A minibinder against Entamoeba SPT4

The target was the putative transcription initiation protein SPT4 from Entamoeba, and the binder a miniprotein of 64 residues. All structures and binding outcomes here are in silico predictions, not measurements.

Target sequence: MSIDDPLVNDDLIEQRRYRESMDPVIPSNFNTLRCCKICGLIKSQEQFQRDGCDNCKRYFDNWEDYVSSNFTGMLSLLRPDRSFIGKVLGMKDTYVCGLYAASCEDSVSPEIESTATVNDIQVFCLRK

Starting binder: MKKESKRLQYLLAVAALEGLVELAKSGLISEKQEDYSADVVVDKNGKIRIIISKGNKIEVYTVN

The predicted pose of the binder on its target:
Amino acid sequence: MSIDDPLVNDDLIEQRRYRESMDPVIPSNFNTLRCCKICGLIKSQEQFQRDGCDNCKRYFDNWEDYVSSNFTGMLSLLRPDRSFIGKVLGMKDTYVCGLYAASCEDSVSPEIESTATVNDIQVFCLRK
Amino acid sequence: MKKESKRLQYLLAVAALEGLVELAKSGLISEKQEDYSADVVVDKNGKIRIIISKGNKIEVYTVN
């Protein structure tokens, strides 16, 4: 069997894709912690300003409409789509590895709720 | 006092997430590409629970 087996290259590609999916989103600044009201992801305000929410930016353009400082609890979720907590909360399989808020007292606009419904998104801050 | 508790939650949650990621990248938890995942819950008192998910099975570990 030749050592030049193309399966070796495919394995490296799969490992790179796997590792990229496991790249965590880590808050950069404790003093400005915010959460996304839609998915629960916790980042600093600076990170939300620069990048939006890593999970929700494809559906919602303006971070100011869905970011809150008014959250409690922190969950470290390695794979939200495959975790017990993630499954119970209906998290999408595209949600990133990161820190997630357990509860948020703020709400979102009807426009955000409507967009979330059309895209089969369970809105975190509306969950009790 | 509440700020100190939230800071402890933050530090523990970040450390836990970074640790889980390093374990997954190292291959020590070799089933990570399928149905395996891990979550860490840090409550307001700093109590840590680790939830291991494997398909429909879960295991819960409490850390003092």
């Amino acid at each position: 069997m030749s050592i030049d087996d193309p399966l070796v290259n495919d394995d490296l590609i799969e490992q790179r894709r796997y590792r990229e999916s496991m790249d965590p989103v880590i808050p950069s600044n404790f003093n400005t912690l915010r959460c996304c009201k839609i998915c629960g992801l916790i980042k600093s305000q600076e990170q939300f300003q620069r990048d939006g929410c890593d999970n929700c930016k494809r559906y919602f353009d303006n971070w100011e409409d869905y970011v809150s400082s008014n959250f409690t609890g922190m969950l470290s979720l390695l794979r939200p789509d495959r975790s017990f907590i993630g499954k119970v909360l209906g998290m999408k399989d595209t949600y990133v590895c990161g820190l997630y808020a357990a509860s948020c007292e703020d709400s979102v606009s009807p426009e955000i709720e409507s967009t979330a419904t059309v895209n089969d998104i369970q809105v975190f801050c509306l969950r009790k | 006092m509440k700020k100190e508790s939230k800071r402890l939650q933050y530090l523990l949650a970040v450390a836990a997430l970074e640790g889980l990621v390093e374990l997954a990248k190292s291959g020590l938890i070799s089933e990570k590409q399928e149905d395996y995942s891990a979550d860490v819950v840090v409550d307001k008192n700093g109590k840590i629970r680790i939830i291991i998910s494997k398909g429909n099975k879960i295991e819960v570990y409490t850390v003092n």

The site centred on a target strand, M74 to L77, flanked by a largely nonpolar surface around P24, I26, F30 and L99 and by a stretch bearing R79, R82, S83 and F84. The binder laid its first helix on the nonpolar surface and paired its first strand with the target's. Each candidate was made from the best design so far, called the baseline, and compared with it. Edits always refer to binder residues.

Computed against the starting baseline, Y10->L/V21->I/Q33->D was negative for binding. Leucine at helix position 10 still lay against target P27, F30, L33 and M74, but had no hydroxyl to bond to the P27 backbone. Binder I21 added a contact with target C97, while loop residue 33 lost its hold on target Y18. Either loss may have mattered, and the edits were dropped.

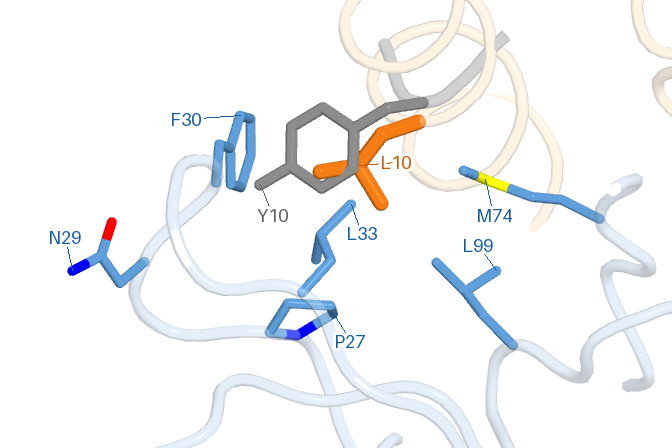
Y10->L beside target P27, F30, L33 and M74, with the old side chain gray, the new one orange and target residues blue. The close-ups each come from a single predicted structure, whose polar contacts are dashed; the description keeps to bonds found in a majority of the models.

When E18->Y/K25->R/A38->L was introduced, predicted binding held steady. The new helix tyrosine rested on target I26, and arginine preserved the salt bridge to target D23. In the strand, position 38 lost its backbone pairing with target L78, and neighbouring hydrogen bonds shifted. Gains and losses may have cancelled, and the baseline stayed.

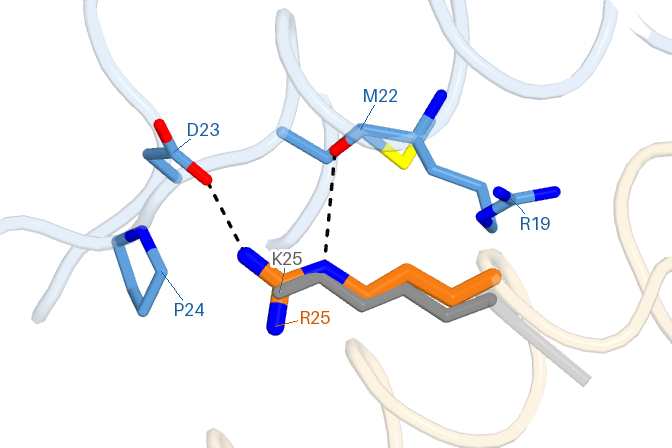
K25->R near target R19, M22, D23 and P24.

Carrying A13->E/L20->V/K32->W, the modelled complex appeared far less stable than the baseline. No reliable pose emerged, so only the old contacts offered clues. Binder A13 had sat against target L99, its backbone bonded to target S76. A larger, charged side chain would plausibly fit badly there, although the other two edits could have contributed.

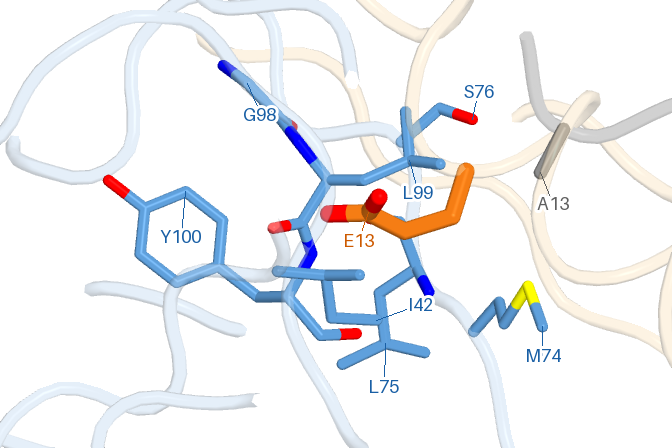
A13->E laid onto the baseline pose, among target M74, S76, G98 and L99.

Predicted binding by the K3->R/E18->R/K32->P candidate surpassed that of the baseline. Binder R3 stayed on target F30 and added a hydrogen bond to target N31, while binder R18 settled against target I26, which glutamate had only grazed. The loop proline kept target Y18, reached Q15 and gained a backbone hydrogen bond with R79, perhaps by stiffening the loop. No single edit could be credited, and all three entered the baseline.

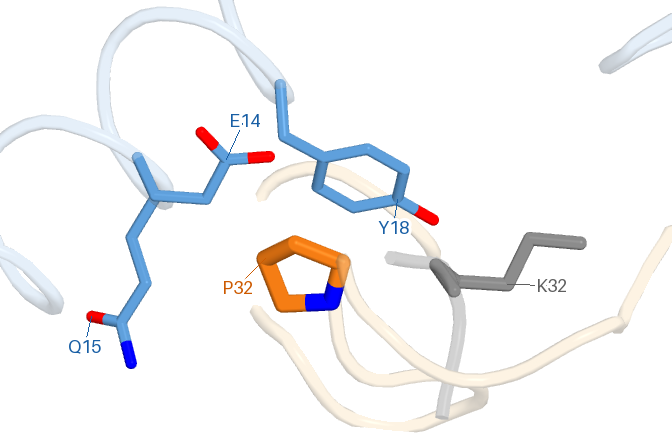
K32->P beside target E14, Q15 and Y18, with the earlier binder laid onto the candidate's pose.

According to the structural model, G19->F/E34->S/S53->T decreased binding. Position 19 had no lasting target contact with either residue, position 34 kept its backbone bonds to target R79 and R82, and threonine in the second strand met target S83 and F84 as serine had. The contacts did not explain the decline.

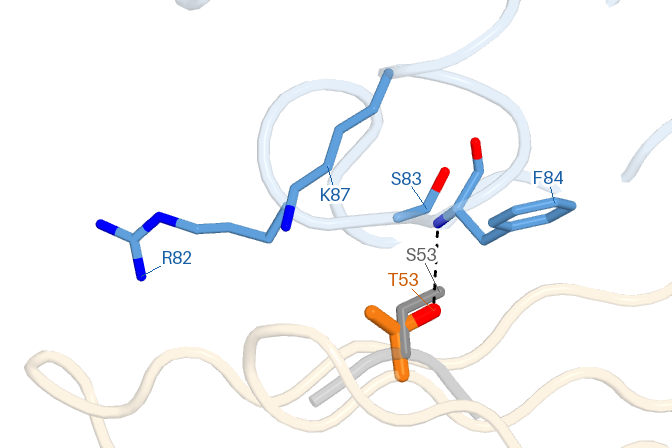
S53->T near target R82, S83, F84 and K87.

Upon Y36->E/S37->V/A38->Y, the complex was predicted to form less readily. Strand positions 36 and 38 lost their backbone bonds to target R79 and L78, respectively. Valine at 37 still touched target R82 and S83 but lost serine's hydrogen bond to the R79 backbone. Together the edits seemed to loosen this end of the strand pairing.

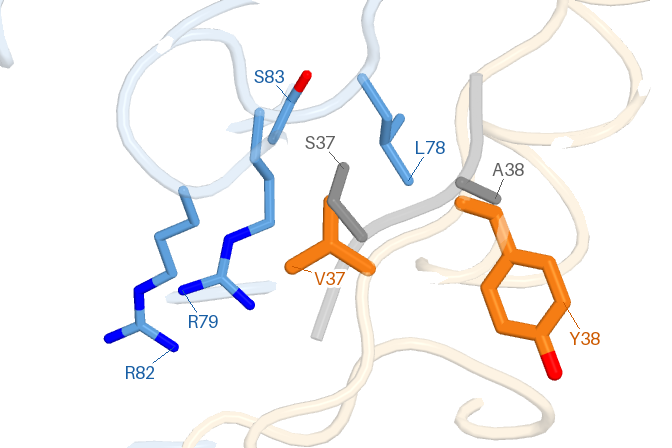
S37->V/A38->Y alongside target L78, R79, R82 and S83.

Computed against the baseline, L17->T/S37->E/A38->Y was strongly negative for binding, and the binder could not be placed with confidence. Its L17 had nestled among target P24, I26, S76, C97, G98 and L99, a largely nonpolar hollow that the shorter, polar threonine would probably fill poorly. The strand edits also put hydrogen bonds to target L78 and R79 at risk.

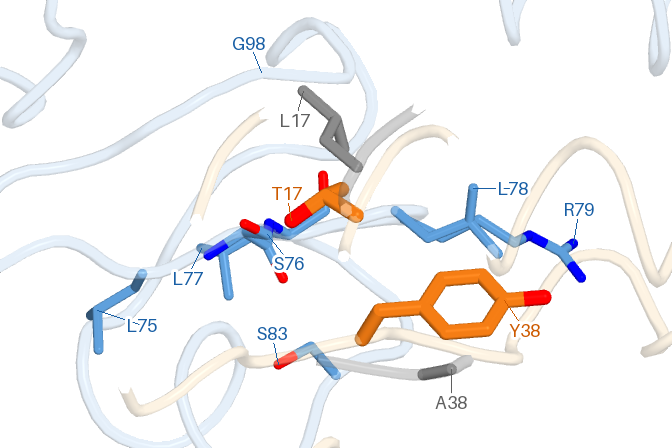
L17->T/A38->Y laid onto the baseline pose, near target S76, L78, R79 and G98.

When Y10->W/A24->M/P32->E was introduced, predicted binding declined sharply. Tryptophan covered the same target residues as tyrosine but, like leucine earlier, made no hydrogen bond to target P27. Glutamate at 32 gave up the proline's contacts with target Q15, Y18 and R79. Methionine at helix position 24 extended to target Y18 and R79, where it may have crowded the binder's loop.

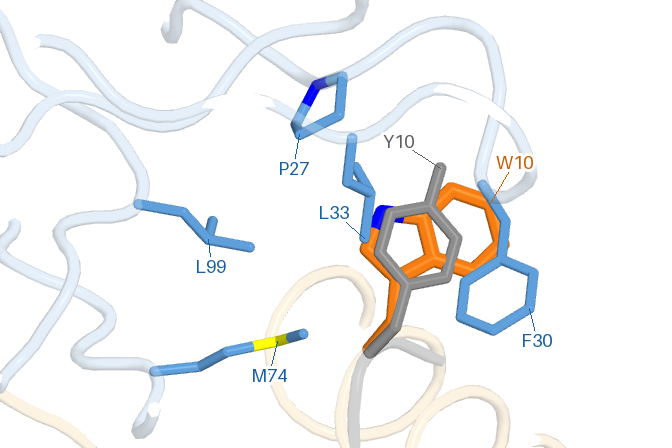
Y10->W against target P27, F30, L33, M74 and L99.

Carrying R3->E/E34->K/S53->D, the computed complex looked much less stable than the baseline. Position 3 lost its hydrogen bond to target N31, and the loop lost bonds to target R79 and R82. Aspartate at 53 exchanged serine's contacts with target S83 and F84 for a salt bridge to K87. The new ion pair apparently could not make up for the losses.

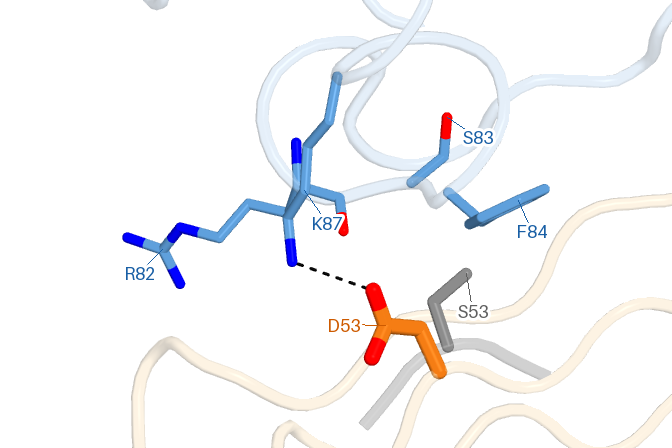
S53->D near target R82, S83, F84 and K87.

Modelled binding by the K25->R/S30->A/S37->T candidate exceeded that of the baseline, and all three edits were kept. Arginine at 25 bonded to the backbone of target M22 in place of the salt bridge to D23. Alanine at 30 gave up a hydrogen bond to target Y18, and threonine at 37 lay against target R79, R82 and S83 without serine's hydrogen bond. These contacts offered no clear reason for the gain.

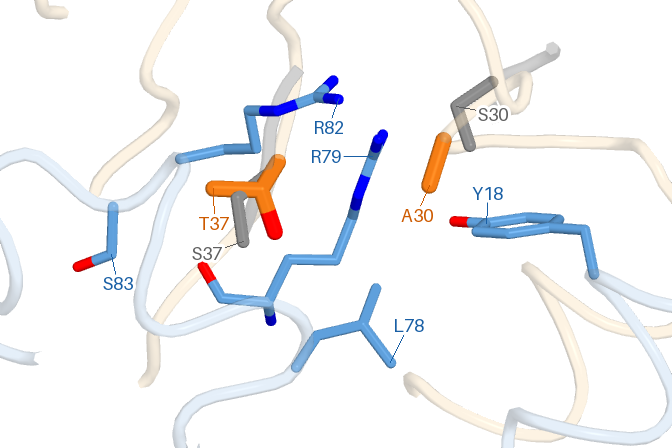
S30->A/S37->T beside target Y18, L78, R79, R82 and S83.

According to the model, E31->H/P32->Q/I58->F left binding essentially unaffected, and the baseline stood. Histidine kept the bond to target R79, which ran through the binder's backbone, and phenylalanine met target F84 as isoleucine had. Glutamine retained only target Y18, suggesting that the proline's other contacts were dispensable in this setting.

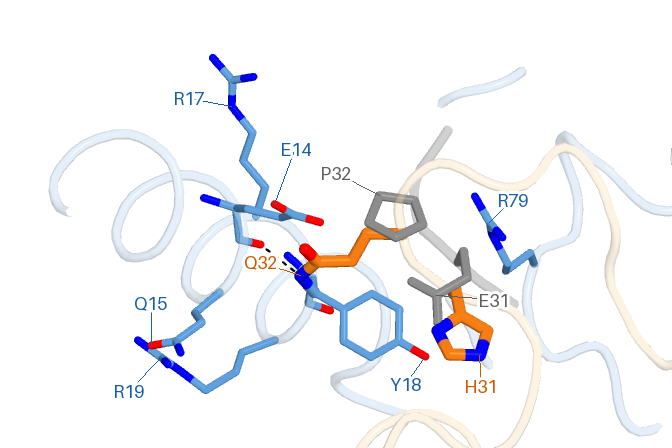
E31->H/P32->Q near target Q15, Y18 and R79.

Upon Q9->K/I29->L/D39->S, the complex was expected to form far less readily, and its geometry was uncertain. Binder D39 had lain on target L77 and hydrogen-bonded to S83, a reach that serine might not match. Binder Q9 had touched target M74, whereas binder I29 had only brushed target L78. Positions 9 and 39 were thus the likelier causes.

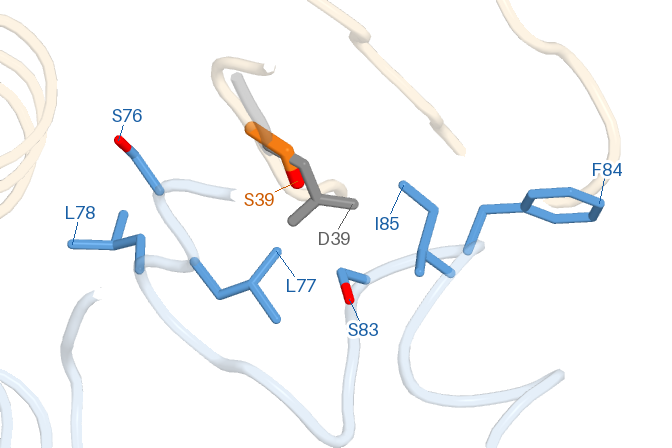
D39->S among target L77, S83, F84 and I85.

Computed against the baseline, L17->S/E31->F/I58->F was heavily unfavorable for binding and gave no dependable pose. Phenylalanine at 58 and a ring at 31 had already been tolerated. Suspicion therefore fell on the small, polar serine at 17, which would leave the hollow between target I26 and L99 underfilled.

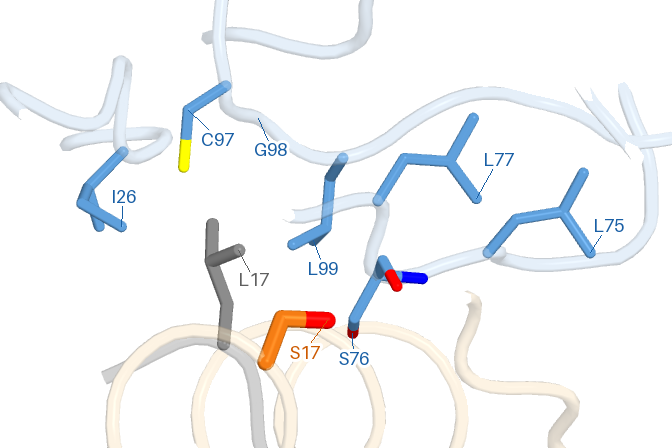
L17->S laid onto the baseline pose, among target I26, S76, G98 and L99.

When A13->L/L20->K/P32->R was introduced, predicted binding fell steeply, with no trustworthy arrangement of the chains. Binder A13 had fitted against target M74 and L99, and a second setback with a larger residue there suggested limited room. However, lysine also replaced a nonpolar contact with target L78, and arginine brought positive charge near target R79.

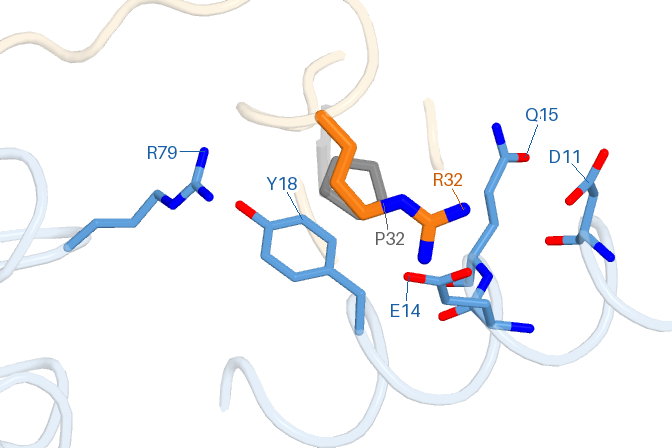
P32->R laid onto the baseline pose, near target E14, Q15, Y18 and R79.

Carrying Q9->V/L17->K/Y36->K, the modelled complex appeared far less stable than the baseline, and its pose remained unresolved. Burying lysine's charge in the hollow that had held binder L17 would probably be costly. The contacts of position 9 with target M74 and of position 36 with target R79 may have suffered too.

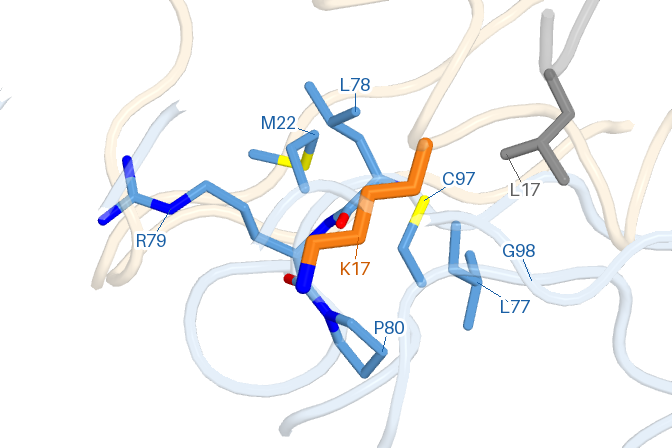
L17->K laid onto the baseline pose, near target M22, L78, C97 and G98.

Predicted binding by the E34->S/I48->V/I51->V candidate surpassed that of the baseline, which it replaced. Serine kept the backbone bonds to target R79 and R82, position 48 stayed off the interface, and valine at 51 still touched target I85. The gains lay elsewhere: binder Q9 bonded to the backbone of target G73, the backbone of binder A30 bonded to target R79, and binder D39 met target I85. Smaller side chains may have let the binder settle closer. Since E34->S had also appeared in a losing candidate, its own effect was unclear.

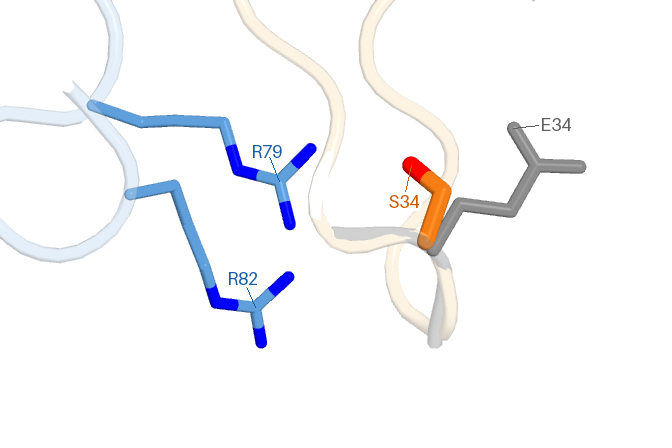
E34->S beside target R79 and R82.

According to the structural model, Q9->M/A30->E/T37->S greatly decreased binding and left no credible pose. Methionine could not reproduce glutamine's hydrogen bond to target G73, and glutamate may have been too bulky where alanine had lain against target R79. Serine at 37 had served in earlier baselines, making it the least likely cause.

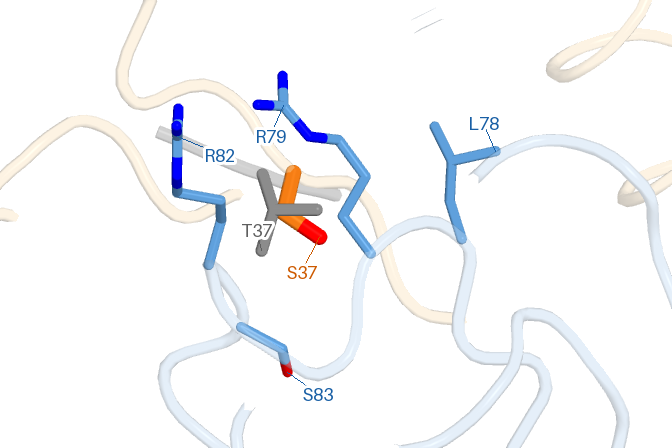
T37->S near target L78, R79, R82 and S83.

The best design overall carried K3->R/E18->R/K25->R/S30->A/K32->P/E34->S/S37->T/I48->V/I51->V. It was predicted to bind far better than the start, through a confidently modelled interface.

Final binder: MKRESKRLQYLLAVAALRGLVELARSGLIAEPQSDYTADVVVDKNGKVRIVISKGNKIEVYTVN

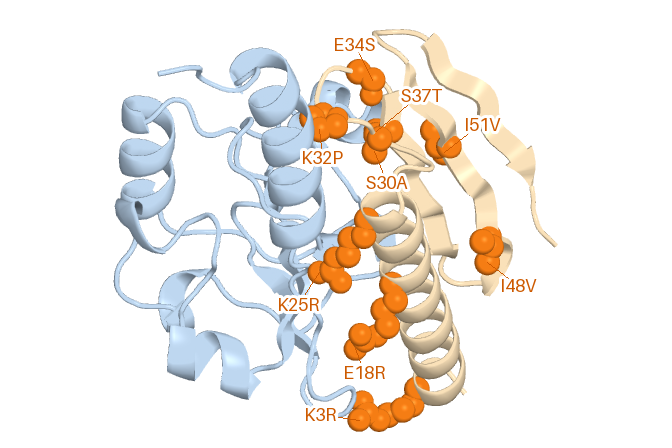
The final complex, with the target pale blue, the binder pale orange and side chains that differ from the start as orange spheres.

The predictions favored a binder helix with tyrosine at 10, covering target F30 and M74 while bonding to the P27 backbone, a small alanine at 13, and leucine at 17 in the hollow by target I26 and L99. Glutamine at 9 supplied a further hydrogen bond. Beside the helix, binder V40 and V42 paired through their backbones with target S76 and M74, supported by a small hydroxyl-bearing residue at 37 and aspartate at 39. In the second strand, a branched nonpolar residue at 51 and serine at 53 met target I85 and F84.

The gains came around this core, from combinations that included arginines at 3, 18 and 25 and a loop presenting its backbone to target R79 and R82. Because edits always came in groups, the lesson for any one position remained an inference. The predictions argued against enlarging position 13, placing polar or charged residues at 17, removing the hydroxyl at 10, and pulling the loop and first strand away from target R79.